# Fitting an antibody to a DUF86 protein

The target, a bacterial DUF86 domain-containing protein, presents a mostly helical site where nonpolar side chains lie among arginines and carboxylates. A binder must cover the greasy surface without burying those charges unpaired. The binder here is an antibody Fv. All structures and binding outcomes below are computed predictions, and none comes from an assay.

Target sequence: MRRETSAWLWDAREAIDAIGSFVDGVDESEFTHSLLIRSAVERQLEVLGEALNRVRSADPETAALIADIHRIIAMRNVIAHQYGEIDYAIVWSAVNDRVPQLRSTIAALLSD

Starting Fv: VH: QVQLVQSGAEVKKPGASVKVSCKASGYNFTKSDIHWVRQAPGQGLEWMGYIDPKYGGAKYNEKFKGKATMTSDTSASTAYMELSSLRSDDTAVYYCARSDELFQFTLLYWGQGTTVTVSS VL: DIVMTQSPSTLSASVGDRVTITCKASQSVDYMLAWYQQKPGKAPKLLISDAVTLQSGVPSRFSGSGSGTEFTLTISSLQPDDFATYFCQQGLFSPWTFGQGTKLEIK

Predicted structure:
Amino acid sequence: MRRETSAWLWDAREAIDAIGSFVDGVDESEFTHSLLIRSAVERQLEVLGEALNRVRSADPETAALIADIHRIIAMRNVIAHQYGEIDYAIVWSAVNDRVPQLRSTIAALLSD
Amino acid sequence: QVQLVQSGAEVKKPGASVKVSCKASGYNFTKSDIHWVRQAPGQGLEWMGYIDPKYGGAKYNEKFKGKATMTSDTSASTAYMELSSLRSDDTAVYYCARSDELFQFTLLYWGQGTTVTVSS
Amino acid sequence: DIVMTQSPSTLSASVGDRVTITCKASQSVDYMLAWYQQKPGKAPKLLISDAVTLQSGVPSRFSGSGSGTEFTLTISSLQPDDFATYFCQQGLFSPWTFGQGTKLEIK
């Protein structure tokens, strides 16, 4: 694994851990109705997507080991300030169902 | 098996309304949005919007705001789309479709379609 | 709105031919591109998700490629069952948009 890829995976893991802390003890109803929690999670999903996009662009072999990488990266475009209504049930599903599995994958890649 | 079964064909006069139903089975109805897509005769596909059956919120393609109203009844596992103030150019086949559960970017399962014909 | 432009609009081909259909987006949709098959009088059927992922139960002669703004659906050896209209769809930006369709005629 390239040294730059390690740094980007580290950034991705930090973003995942931040998301975990923001939703600790939070249910879907509270998430959906809290601008504060949603804004914090959205920020970290953008950071996560950017880090993984750098991995995808520079290290395709490592990117191929990350399930759903294209969909995870695309979340940042859905939640960007360009326009539109965000379906927070989709964001919540990603945060609760996929992001923990992603953390495990990234941790394994970082330990070589 | 995931299945979406739509209500039957409708013939309406201009100015009337129509309500199309879409009954879902074979999955947890609240896990995915139900989208509506129209296809005018000999034309391509147009995305109309979706209903979130868990929270009841609807999102519309701006082109169909004021024309379409999307609702759901979770106890019946059924989504609805009502078209108001019908005109002849509302004549089309209307499909309901379920998005995939995770990262809803595609339409995985489709109803059989409901033909709405608007004529004098 | 993102404009999805397919080419060609109509394609005639023989059984056994390799067929390609192109879809161009007016701006990048990343990998969030789907391909659908529609036969007359039937609902569309999802063939390919995420530009490249073959759906379960879809024959392996179908494949997708591309990302960003240019995408290709390929049928490696055309079968009689493949006579249909094909649509691409982007799902990244609201409103979701479809290409105008490509009618594949078996001849």

Heavy- and light-chain residues carry the prefixes H: and L:, target residues carry none, and numbering is sequential along each chain. Each trial modifies the parent, the best design so far.

## Trial 1

The substitutions L:F93->Y + L:S94->L alter CDR-L3, where the phenylalanine grazes Q82 and Y83 and the serine grazes Y83. The predicted outcome for binding is an improvement, and both are kept.

L:Y93 rests against H81, L:L94 brushes Q82, and H:K59 gains a hydrogen bond to the E85 backbone. Better seating of the loop may explain the gain.

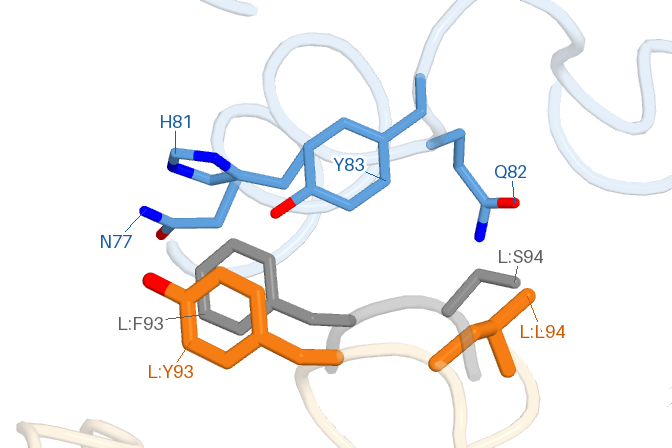
L:F93->Y + L:S94->L near N77, H81, Q82 and Y83, with old side chains gray, new ones orange and target residues blue. In every panel, a dashed line is a polar contact in that particular model; the discussion ignores those that don't recur across predictions.

## Trial 2

In H:Y50->L + H:L102->V + L:D50->A + L:L92->M, the original H:Y50 grazes D87, H:L102 contacts D68, R71 and R98, L:D50 pairs with R71, and L:L92 meets N77. The variant is expected to lose much affinity and is discarded.

No reliable pose emerges. Removing a countercharge to R71 is a plausible cause, though any of the substitutions could contribute.

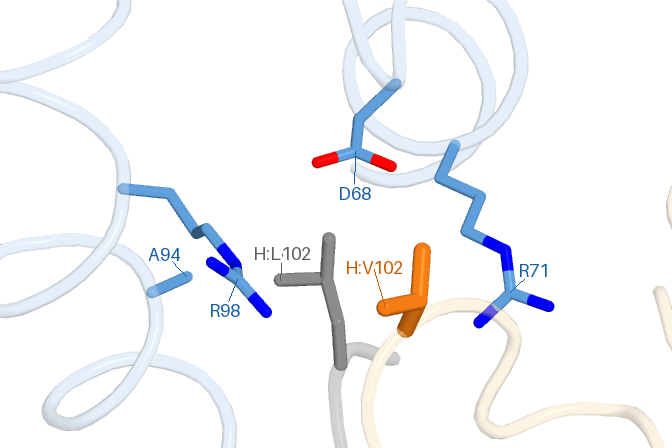
H:L102->V laid onto the parent's pose, beside D68, R71, A94 and R98.

## Trial 3

H:D33 lies near the like-charged D87, H:Y55 hydrogen-bonds to E28, H:F105 covers R71, A74 and V78, and L:D30 pairs with R56. Introduce H:D33->G + H:Y55->R + H:F105->M + L:D30->R and what you get is a steep decline in predicted binding. The parent stays.

The variant cannot be placed with confidence. One suspect is L:R30, which would replace attraction to R56 with repulsion.

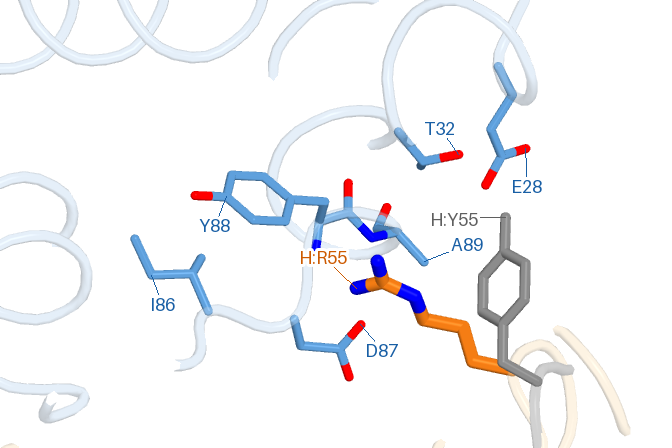
H:Y55->R laid onto the parent's pose, near E28, D87 and A89.

## Trial 4

H:F105->T + L:D50->W replaces the ring over R71, A74 and V78 and an aspartate salt-bridged to R71. With these changes, the Fv is predicted to bind far more loosely, so neither is kept.

The pose is uncertain. Shrinking one neighbor of R71 while making another bulky and neutral probably spoils the fit around this arginine.

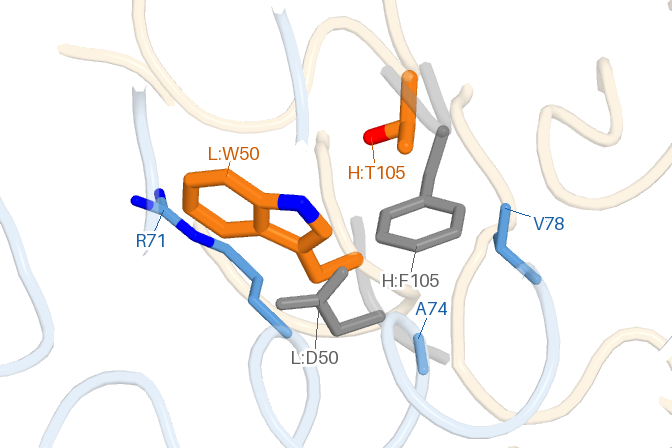
H:F105->T + L:D50->W beside R71, A74 and V78.

## Trial 5

Next is H:S32->Y + H:D33->Y + H:F103->P. The serine has no stable contact, the aspartate faces D87, and the phenylalanine lies against R71, I72, M75 and A94. Relative to the parent, the variant is a better predicted binder and replaces it.

H:Y33 hydrogen-bonds to D87 and packs against it and I90, likely relieving charge repulsion. H:P103 covers M75 and makes a backbone hydrogen bond to R71, perhaps helped by proline's rigidity. H:Y32 finds no steady partner. The individual contributions cannot be separated.

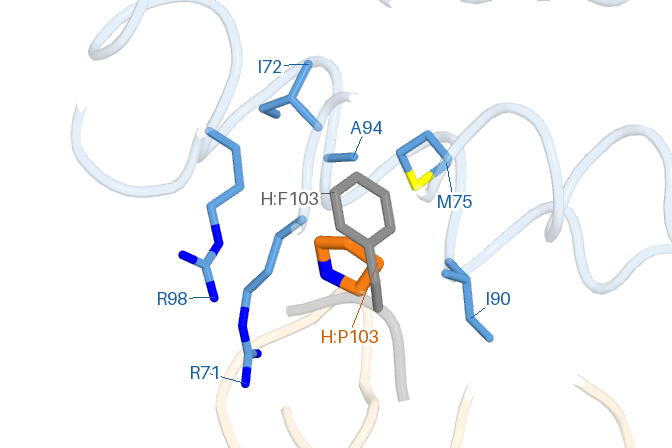
H:F103->P among R71, I72, M75 and A94.

## Trial 6

CDR-H3 receives H:E101->K + H:T106->P. The glutamate pairs with R98 and makes a backbone hydrogen bond to R71, which the threonine only grazes. The computed outcome for binding is a large decline, and the parent stands.

H:K101 brushes S93 and H:P106 brushes R71. Meanwhile H:L102 leaves S93, and H:P103 loses its hold on R71 and M75. The pair seems to unseat the loop in this parent, which says little about either substitution alone.

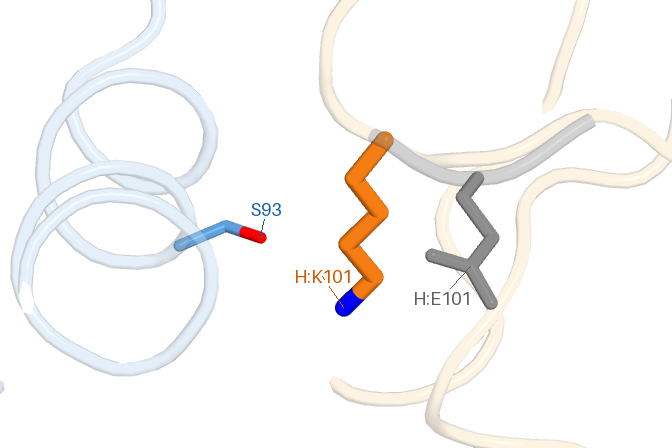
H:E101->K near S93, with the parent laid onto the new pose.

## Trial 7

H:Y33->T + H:K59->N + H:P103->F + L:Y93->H replaces residues that hydrogen-bond to D87, E85, R71 and N77, respectively. The variant is predicted to lose affinity and is dropped.

H:T33 scarcely reaches D87, H:N59 has no steady partner, and L:H93 keeps H81 but loses the N77 bond. H:F103 spreads over R71, I72, M75 and A94, and H:L102 engages R71 and R98. The added packing apparently fails to offset the lost polar contacts.

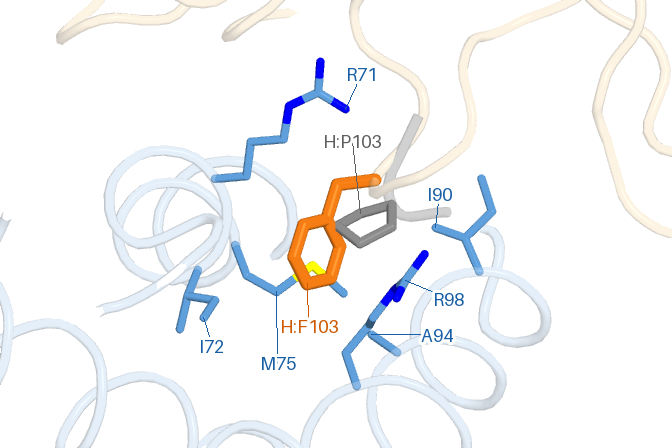
H:P103->F among R71, I72, M75 and A94.

## Trial 8

H:P103 holds R71 and M75, while L:L94 skims H81 and Y83. Introduce H:P103->M + L:L94->S and the result is a sharp decline in modelled binding. The parent is retained.

H:M103 touches R71 and M75 without the backbone hydrogen bond, L:S94 grazes H81, and H:F105 leaves R71, A74 and V78. Proline may supply a loop shape that flexible methionine cannot, although the light-chain substitution could also matter.

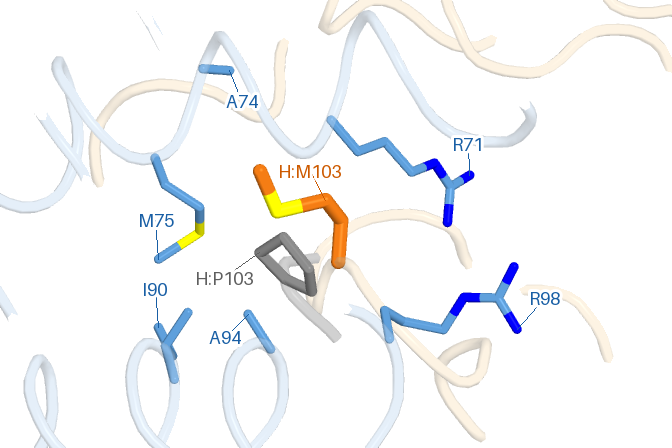
H:P103->M beside R71, A74 and M75.

## Trial 9

In H:D52->N + H:Q104->G + H:L108->D, the original aspartate sits near D87, the glutamine grazes I90, and the leucine has no lasting contact. Once these changes are made, the Fv is predicted to bind about as before, so the parent stays.

H:N52 brushes A89, and the other new residues have no steady partners. The pose shifts: H:D100 gains a salt bridge to R98, but H:K54 loses its bridge to E28 and H:E101 approaches the like-charged D97. Gains and losses may cancel.

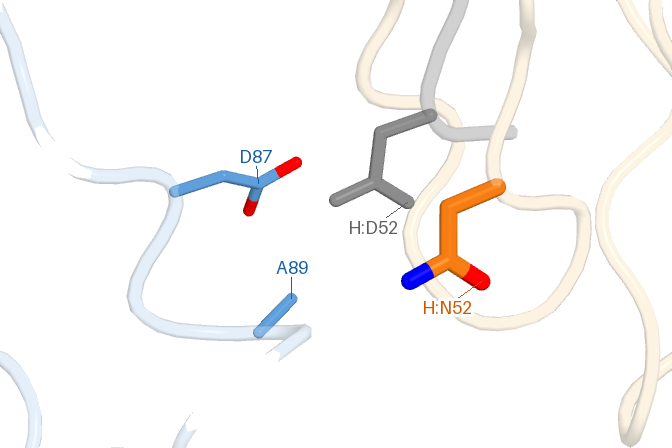
H:D52->N near D87 and A89.

## Trial 10

H:E101->K + H:Q104->G replaces the glutamate that engages R71 and R98 and the glutamine that grazes I90. Relative to the parent, this makes the Fv a better predicted binder, and both substitutions carry forward.

H:K101 only skims A89, I90 and S93, and H:G104 has no stable contact. However, H:D100 now pairs with R98 and H:L102 settles against A94 and R98, while H:F105 releases R71, A74 and V78. The benefit probably comes from loop rearrangement. Comparison with trial 6 suggests that the lysine's effect depends on its neighbors.

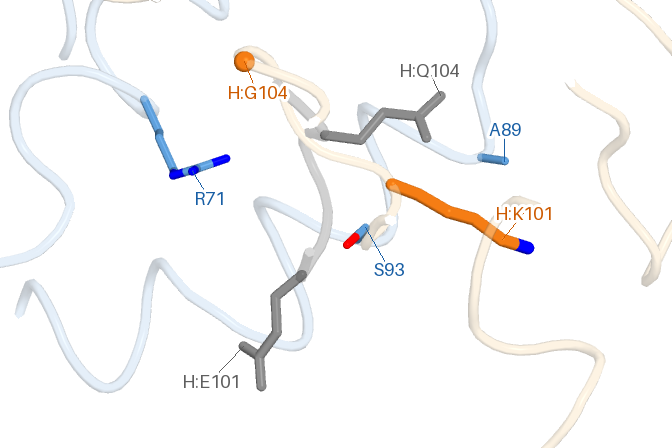
H:E101->K + H:Q104->G near R71, A89 and S93, with the parent laid onto the new pose.

## Trial 11

CDR-L1 receives L:Y31->H + L:M32->W. The tyrosine lies against R56 and H70, and the methionine against H70, R71 and A74. The predicted outcome for binding is a severe decline, and the pair is rejected.

There is no dependable pose to inspect. A rigid indole may be too large for methionine's space, and histidine may cover less surface than tyrosine.

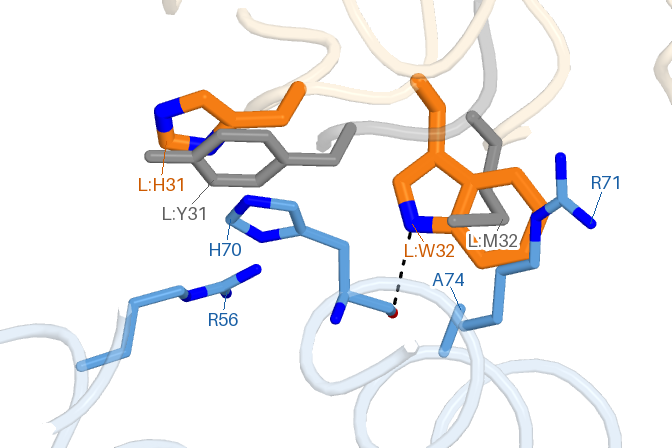
L:Y31->H + L:M32->W beside R56, H70, R71 and A74.

## Trial 12

H:D100->Q + L:L92->S changes the aspartate that bridges R71 and R98 and the leucine that rests on N77. The variant is expected to lose substantial affinity and is set aside.

Neither new residue holds a contact, and H:L102 leaves A94 and R98. A new salt bridge from H:K101 to D68 apparently cannot compensate. Losing the charge between the arginines is a likely cause, alongside the lost packing.

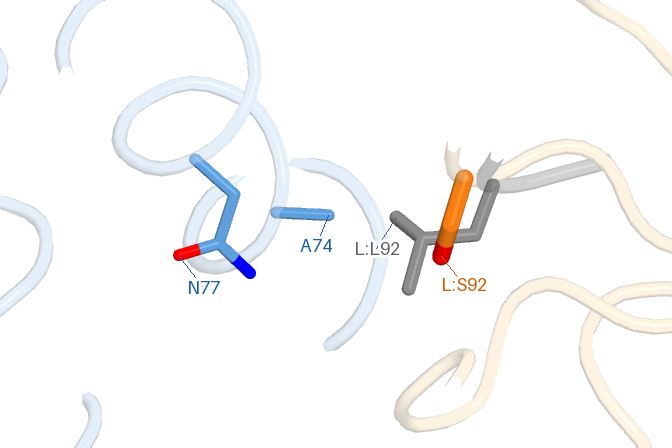
L:L92->S near A74 and N77.

## Trial 13

H:P103 hydrogen-bonds through its backbone to R71 and covers A74 and M75, while H:G104 has no steady partner. Restore the starting residues with H:P103->F + H:G104->Q and you get a large decline in predicted binding. The parent stands.

H:F103 keeps the backbone bond and touches R71, M75, A94 and R98, while H:Q104 stays unengaged. Yet H:D100 loses its bridge to R98 and L:Y93 its bond to N77. Proline followed by glycine may position the loop in a way that outweighs extra packing.

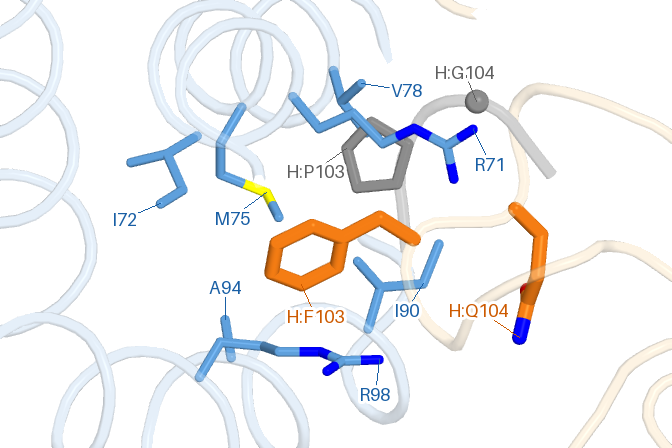
H:P103->F + H:G104->Q among R71, M75, I90, A94 and R98.

## Trial 14

In H:Y55->S + H:T106->P + H:L108->D + L:W96->F, the original tyrosine packs and hydrogen-bonds with E28, the threonine grazes R71, and the others lack stable contacts. With these changes, the Fv is predicted to bind more tightly, and all are kept.

H:P106 grazes R71, the other new residues have no steady partners, and H:L102 gains a backbone hydrogen bond to R71. Direct contacts do not explain the gain well. H:P106 may suit the loop now that H:G104, absent in trial 6, is present.

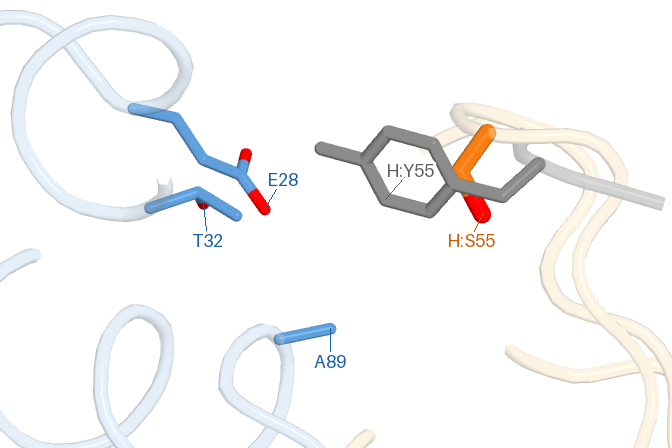
H:Y55->S near E28, T32 and A89.

## Trial 15

H:D52->F + L:Y31->F replaces an aspartate that grazes A89 and the tyrosine against R56 and H70. Relative to the parent, the variant is a poorer predicted binder and is not kept.

H:F52 packs against A89 and L:F31 keeps the tyrosine's partners, but H:K31 loses its salt bridge to D97 and H:K54 its packing on E28. These indirect losses may outweigh the new nonpolar contact.

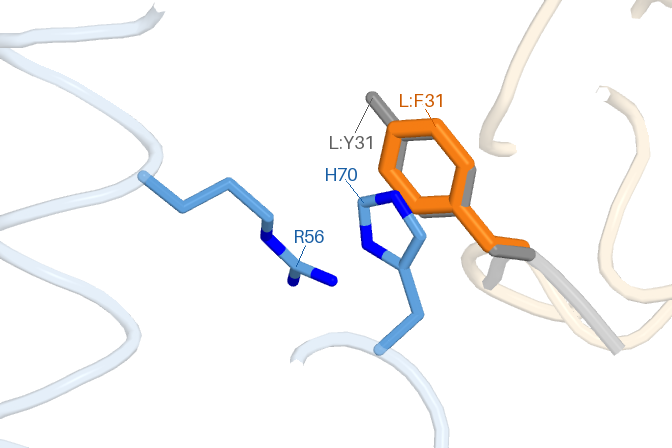
L:Y31->F beside R56 and H70.

## What the target wants from a binder

The best design comes from trial 14 and is predicted to bind far better than the starting Fv. It combines the substitutions of trials 1, 5, 10 and 14.

Final Fv: VH: QVQLVQSGAEVKKPGASVKVSCKASGYNFTKYYIHWVRQAPGQGLEWMGYIDPKSGGAKYNEKFKGKATMTSDTSASTAYMELSSLRSDDTAVYYCARSDKLPGFPLDYWGQGTTVTVSS VL: DIVMTQSPSTLSASVGDRVTITCKASQSVDYMLAWYQQKPGKAPKLLISDAVTLQSGVPSRFSGSGSGTEFTLTISSLQPDDFATYFCQQGLYLPFTFGQGTKLEIK

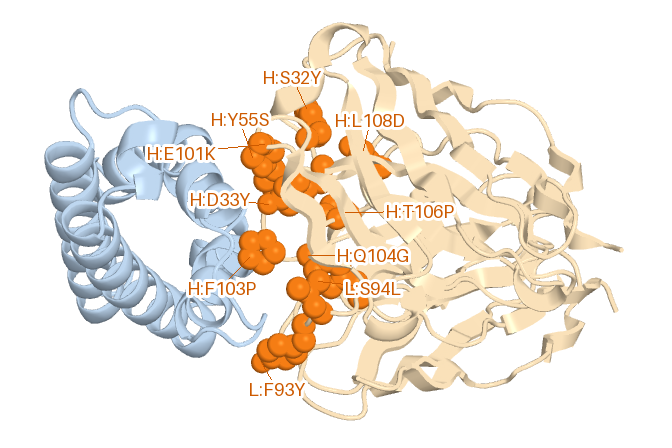
The final complex, with the target pale blue, the binder pale orange and side chains that differ from the start as orange spheres.

The predictions favor an interface organized around R71. In CDR-H3, acidic H:D100 bridges R71 and R98, while nonpolar H:L102 and H:P103 make backbone hydrogen bonds to R71 and together cover A74, M75 and A94. Glycine follows at H:104, and aromatic H:F105 rests on I90.

Around this center, they favor tyrosines at H:33 and H:50 for hydrogen bonds to D87, lysines at H:31 and H:54 opposite D97 and E28, and aspartates at L:30 and L:50 beside R56 and R71. Aromatic L:Y31 and flexible L:M32 cover H70. Leucines at L:92 and L:94 meet N77 and Y83, flanking a tyrosine that hydrogen-bonds to N77 and Q82.

The predictions disfavor combinations that remove the acids facing the arginines, enlarge L:M32 or replace H:P103 with a bulkier residue. Because the substitutions come in groups, each positional preference remains an inference.